# Substitutions in a minibinder against Stonin-2

An isoleucine on a β-strand of human Stonin-2 (STON2) formed the hydrophobic centre of an otherwise largely polar site, against which an 81-residue minibinder was modelled. All structures and outcomes here reflect a computational prediction of the interface, and none was measured in a laboratory.

Target sequence: EEEITVDVRDEFSGIVSKGDNQILQHHVLTRIHILSFLSGLAECRLGLNDILVKGNEIVLRQDIMPTTTTKWIKLHECRFHGCVDEDVFHNSRVILFNPLDACRFELMRFRTVFAEKTLPFTLRTATSVNGAEVEVQSWLRMSTGFSANRDPLTQVPCENVMIRYPVPSEWVKNFRRESVLGEKSLKAKVNRGASFGSTSVSGSEPVMRVTLGTAKYEHAFNSIVWRINRLPDKNSASGHPHCFFCHLELGSDREVPSRFANHVNVEFSMPTTSASKASVRSISVEDKTDVRKWVNYSAHYSYQVALGSIW

Starting binder: KTKTVELKVEGMDGPSKEAFLDAMRILEALSKLPGVQSVRVFIEDGTVYVIYDPSKTSPEEIIKAIEEAGFKAELVSVEEK

Folding the sequences together gives this model.
Amino acid sequence: EEEITVDVRDEFSGIVSKGDNQILQHHVLTRIHILSFLSGLAECRLGLNDILVKGNEIVLRQDIMPTTTTKWIKLHECRFHGCVDEDVFHNSRVILFNPLDACRFELMRFRTVFAEKTLPFTLRTATSVNGAEVEVQSWLRMSTGFSANRDPLTQVPCENVMIRYPVPSEWVKNFRRESVLGEKSLKAKVNRGASFGSTSVSGSEPVMRVTLGTAKYEHAFNSIVWRINRLPDKNSASGHPHCFFCHLELGSDREVPSRFANHVNVEFSMPTTSASKASVRSISVEDKTDVRKWVNYSAHYSYQVALGSIW
Amino acid sequence: KTKTVELKVEGMDGPSKEAFLDAMRILEALSKLPGVQSVRVFIEDGTVYVIYDPSKTSPEEIIKAIEEAGFKAELVSVEEK
Repeated sequence: EEEITVDVRDEFSGIVSKGDNQILQHHVLTRIHILSFLSGLAECRLGLNDILVKGNEIVLRQDIMPTTTTKWIKLHECRFHGCVDEDVFHNSRVILFNPLDACRFELMRFRTVFAEKTLPFTLRTATSVNGAEVEVQSWLRMSTGFSANRDPLTQVPCENVMIRYPVPSEWVKNFRRESVLGEKSLKAKVNRGASFGSTSVSGSEPVMRVTLGTAKYEHAFNSIVWRINRLPDKNSASGHPHCFFCHLELGSDREVPSRFANHVNVEFSMPTTSASKASVRSISVEDKTDVRKWVNYSAHYSYQVALGSIW
Repeated sequence: KTKTVELKVEGMDGPSKEAFLDAMRILEALSKLPGVQSVRVFIEDGTVYVIYDPSKTSPEEIIKAIEEAGFKAELVSVEEK
């Protein structure tokens, strides 16, 4: 039962504008992990869609992996596990290695760029501070510019979406500990004393409302966290937003810090795809013809939405 | 516009280190030829696909470059892409 699995994981990081979430700066780090069960000689070759060897491939027909993209990407700052022959890579861009048997390990990592012009969704955020009152409001819309298809509602899903609004720790003692649920926002108990735009709640008791997912303070992040399991949701439409609202009323305007949070953190994963369009084009195992070969792709996104000045 | 030429290189008949080295020499020779856009070598039988710009090169010039590198190649087909 000869087998090799190649896991390609992209990690997008960056900063986007508060309005249309235009990418202001970004980095993509790609990590490739190997798990193999190979007998005898286990010399392997991995072929990526590296632009330096565009189309220049030496293959067996059995080694060709399914096409996932037509793009060729730049690989910067490649770093390799000790089992990789780096001289071969330098001379030929082929990743030649002898894998650790039955042990998942990181074969290589490199930096590259995001392959699309826009992110899968936009998060418009408005904040205001008026005396001792702080309001945050967000509108999340599925992007029309992500992917080559023109229907954002059929895109690969964004999973475990987490939107974090940093909050000074001294304000936390007055937050509600219950989650605010979009679908469960119909529960009278959660919604009776609060509505969008209401300022009738006095003192330091916060008001939080969402139309999808949940929102609660999470001490691990020192933030109010809006969590959405999956986007698009059955109620998503490219022109109709999913909303977040938070109103904080502090005891006095002396409690408002001179510098309030100037960003929102967005984090999510996308299965079965890559942010850079990094792709495994071939997997070769020397002197073997009956190896099961698997390639898995995933992308993780973690970026900031700038609410004001980025310093 | 590009075309694709399919060639057969003699002496390449299986996955071996020597076949890989021979294929690398073929790739190096063709990378120097203006108009060649990509080269795929199947080492199990010596099949080579070359995508090229017909205004800059031809199957005859591609074969000549392979022969100057020390290999015999024959034309199998040409397809427009």

In the starting model, the backbone of binder Val39, Val41 and Ile43, along strand 2 and the following loop, paired with target Gly55, Glu57 and Val59. Binder helix 1 covered target Ile58 with Phe20, Ala23, Met24 and Leu27, while binder Glu44 and Asp45 formed salt bridges with target Arg61. Each variant was built from the running best and compared with it.

## Strand 2 and the acidic loop

Q37N+D45R was predicted to be probably deleterious, and the starting design was kept. On strand 2, binder residue 37 only grazed the target before and after. In the loop, the salt bridge from binder Asp45 to target Arg61 gave way to a hydrogen bond from Arg45 to target Gln62. Placing a positive charge near Arg61 may have been costly, but the substitutions were not separated, and contacts also shifted around binder Pro15 and Val39.

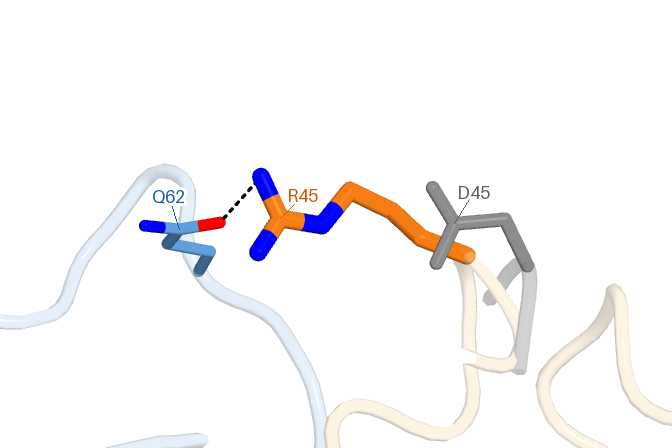
D45R is shown near target Gln62, with the old binder overlaid on the new pose, the old side chain gray, the new one orange and the target residue blue. Here and below, any dashes link polar atoms that lie close in one sampled model; some don't hold up in repeat predictions, and the text doesn't count them.

## Helix 1 and the preceding loop

K17R+F20W, predicted to be beneficial, became the running best. In helix 1, binder Arg17 kept the lysine's salt bridge with target Glu43 and added packing and a backbone hydrogen bond to target Glu286. Binder Trp20 lay against target Arg45 and Ile58, as phenylalanine had. The larger ring may have covered them more fully, and arginine suited the acidic neighbours, but neither substitution could be credited alone.

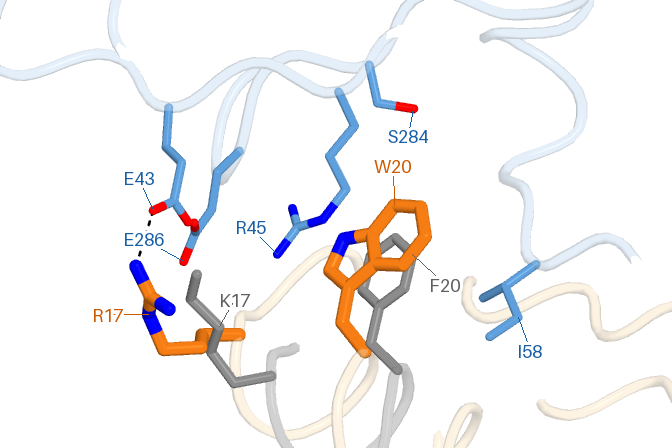
K17R+F20W is shown with target Glu43, Arg45, Ile58, Ser284 and Glu286.

The prediction for S16T was neutral, so it was not adopted. In the loop before helix 1, binder Ser16 had brushed target Glu286, and threonine brushed both Glu286 and Asp287. Its extra methyl group apparently found little to pack against.

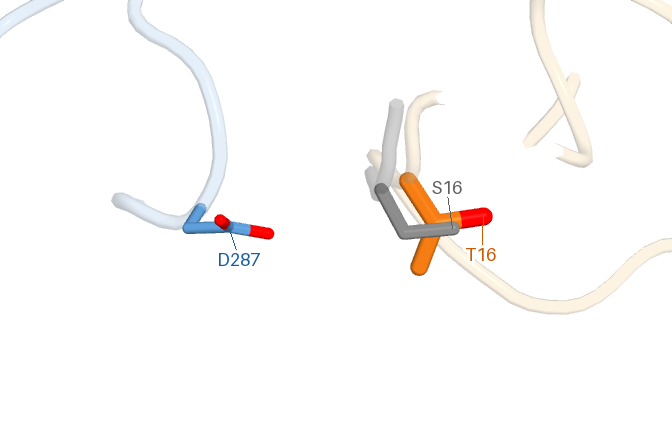
S16T is shown beside target Asp287.

## Around target Gly55 and Asn56

R25K+S38A was also predicted to be neutral and was set aside. Binder residue 25, in helix 1, had no lasting target contact in either form. On strand 2, binder Ala38 rested on target Gly55 as serine had, suggesting that the hydroxyl was dispensable.

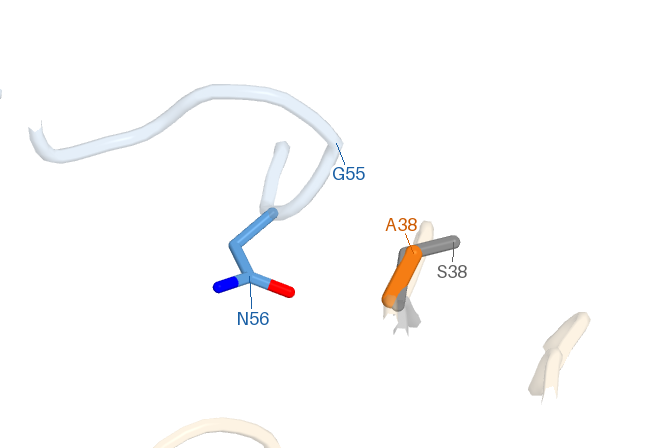
S38A is shown with target Gly55 and Asn56.

R25K+S31Q+Q37K left the running best in place, its predicted effect being neutral. Binder Lys25 stayed out of the interface. In helix 1, binder Gln31 just reached target Asn56, whereas serine had made no regular contact, and binder Lys37 skimmed the same residue as glutamine had.

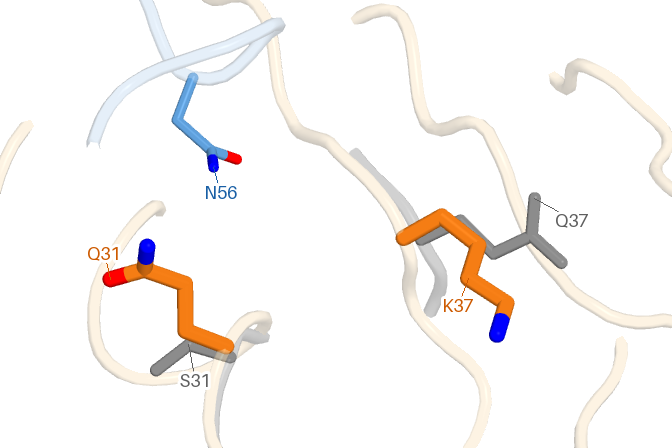
S31Q+Q37K is shown near target Asn56.

D13R+S31Q was predicted to be beneficial and was carried forward. Binder loop residue 13 made no persistent target contact with either charge, and Gln31 again only grazed target Asn56. Binder Pro15 gained packing against target Thr289, perhaps through a small loop adjustment, but the substituted residues' own contacts did not explain the gain.

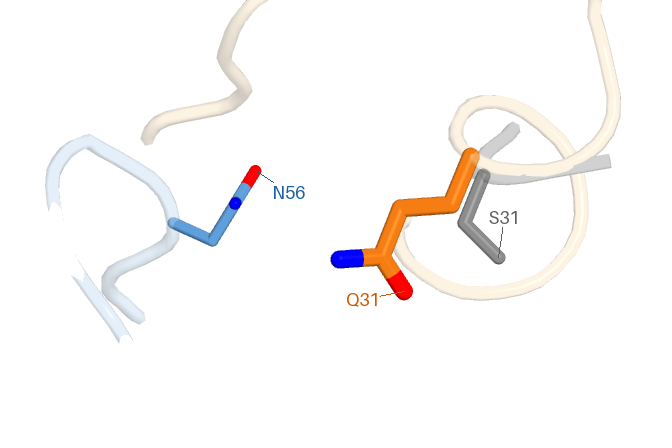
S31Q is shown beside target Asn56.

## The helix face and the loop near target Asp287

For L27M the predicted effect was neutral, and leucine stayed. Binder Leu27 in helix 1 had packed against target Asn56 and Ile58. The longer, more flexible methionine reached target Glu57 as well, without evident advantage in this background.

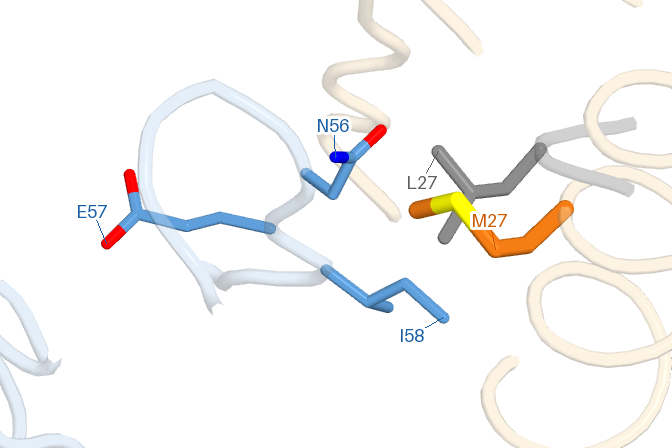
L27M is shown with target Asn56, Glu57 and Ile58.

S16R was predicted to be deleterious and was discarded. Binder Arg16 turned serine's marginal contact with target Asp287 into a salt bridge. However, binder Pro15 lost its packing against target Leu60 and Thr289, and binder Arg17 came close to the like-charged target Arg45. The new ion pair may have come at the price of a displaced loop.

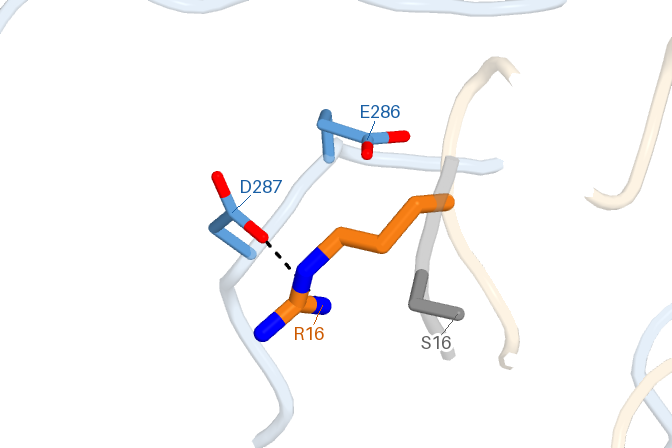
S16R is shown with target Glu286 and Asp287.

S16T+L27M+Q37K became the running best, as the combination was predicted to be beneficial. Binder Thr16 lightly touched target Glu286 and Asp287, Lys37 remained at the fringe of target Asn56, and Met27 again extended its packing to target Glu57. In addition, binder Gln31 now hydrogen-bonded to target Asn56. Each substitution had appeared in a neutral variant, so small effects may have added up.

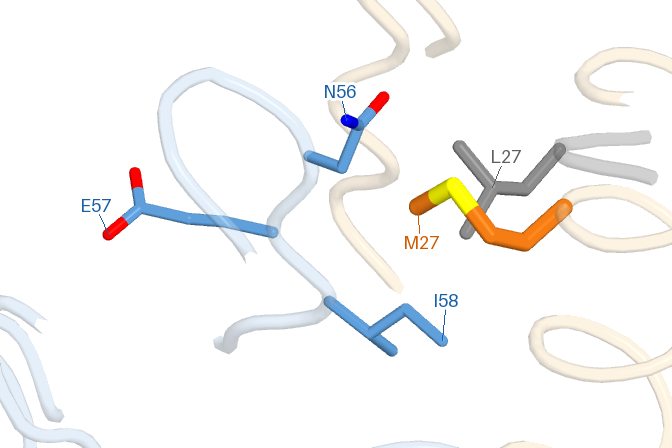
L27M is shown against target Asn56, Glu57 and Ile58.

## The paired strand and its loop

V41N+I43M+E44M was predicted to be strongly deleterious and was rejected. The binder could no longer be placed reliably, so new contacts could not be assigned. Previously, binder Val41 and Ile43 had paired with the target backbone, Ile43 and Glu44 had packed against target Leu60, and Glu44 had formed a hydrogen bond and salt bridge with target Arg61. Losing β-branched residues, which favor an extended backbone, together with the negative charge plausibly undermined this segment, although the individual effects were unresolved.

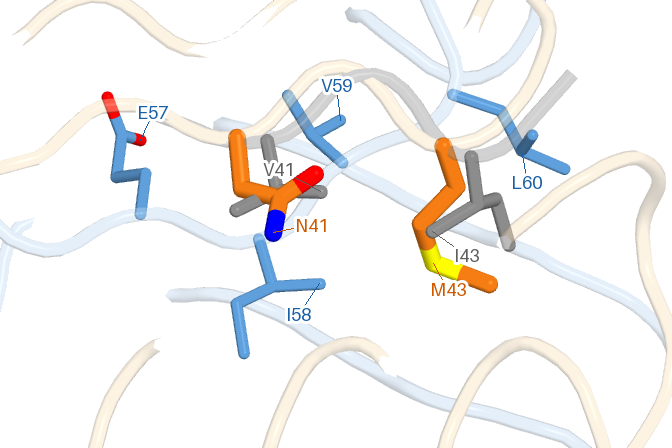
V41N+I43M is shown with target Glu57, Ile58, Val59 and Leu60.

## Outer and inner positions in and near helix 1

A neutral effect was predicted for R13D+L21R+R25K, which was not retained. Binder loop position 13 and helix positions 21 and 25 lacked sustained target contacts before and after. Elsewhere, binder Arg17 gained a salt bridge with target Glu286, while binder Gln31 lost its hydrogen bond to target Asn56.

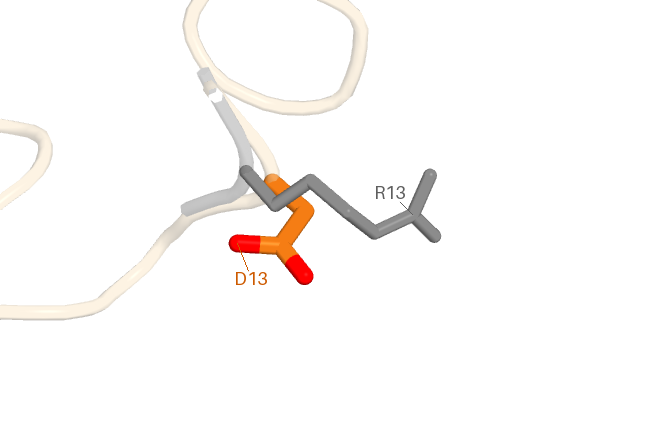
R13D is shown with no target residue close enough to draw.

L21E+R25K was likewise predicted to be neutral, and the running best stood. Neither helix position engaged the target, which probably explained why binder position 21 tolerated either charge.

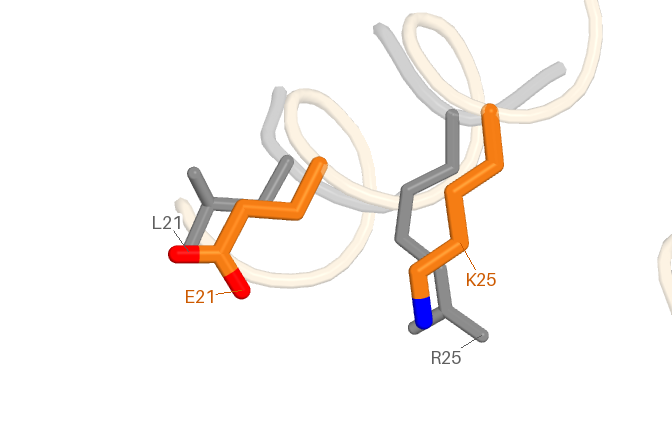
L21E+R25K is shown without any nearby target residue.

M27I was predicted to be deleterious, so methionine remained. Binder Ile27 still packed against target Asn56 and Ile58 but no longer against Glu57. Hydrogen bonds from binder Gln31 to target Asn56 and from binder Val39 to target Gly55 also disappeared. Because leucine had earlier matched methionine without packing on Glu57, isoleucine's β-branch, less suited to a helix, seemed a likelier cause than its shorter reach alone.

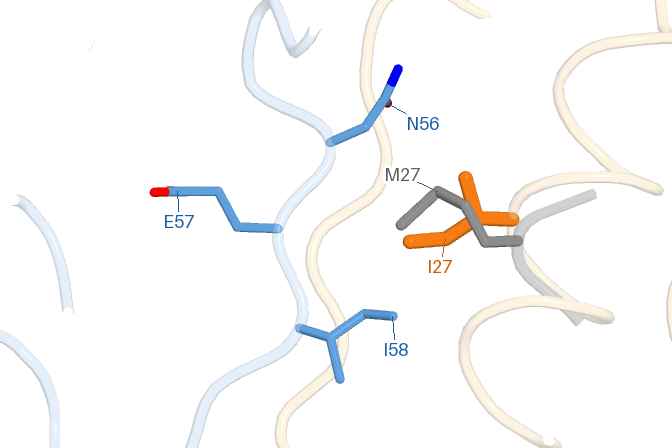
M27I is shown with target Asn56, Glu57 and Ile58.

R13D+L21E+R25K was predicted to be neutral and was not taken up. These binder positions again stayed clear of the target, although binder Arg17 gained the salt bridge with target Glu286. Arginine at binder position 13 therefore appeared dispensable in this background.

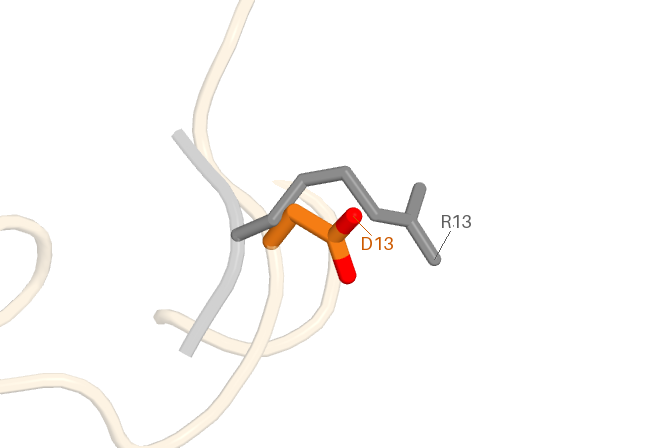
R13D is shown with no target residue within drawing range.

## The complete interface

The best design overall came from the S16T+L27M+Q37K variant. It carried D13R+S16T+K17R+F20W+L27M+S31Q+Q37K relative to the start, a set predicted to be strongly beneficial, and its interface was modelled with confidence.

Final binder: KTKTVELKVEGMRGPTREAWLDAMRIMEALQKLPGVKSVRVFIEDGTVYVIYDPSKTSPEEIIKAIEEAGFKAELVSVEEK

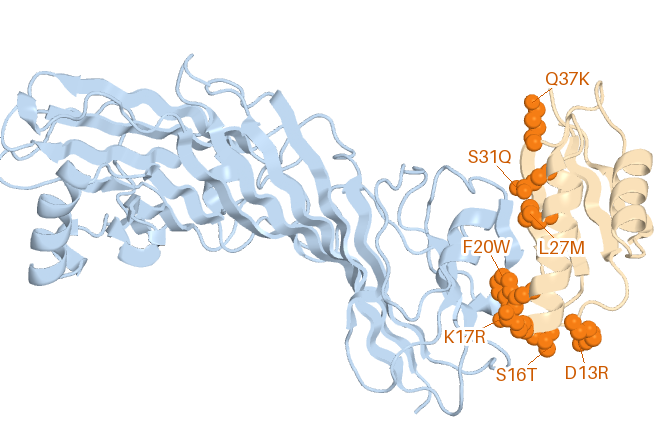
The final complex is shown with the target pale blue, the binder pale orange and side chains that differ from the start as orange spheres.

The predictions favored a binder that paired its backbone with target Gly55, Glu57 and Val59, retaining β-branched residues at binder positions 41 and 43 and acids at 44 and 45 facing target Arg61. They also favored a hydrophobic helix face over target Ile58, with a large aromatic at binder position 20 and methionine at 27. At the edges, the preferred design placed Pro15 against target Leu60 and Thr289, Arg17 near target Glu43 and Glu286, and Gln31 beside target Asn56. Several of these preferences rested on combined substitutions or on contacts alone.

Binder positions 13, 21 and 25 were tolerant. The predictions disfavored arginine at 16, isoleucine at 27, probably the charge reversal at 45 (tested only with Q37N), and above all the joint replacement of Val41, Ile43 and Glu44.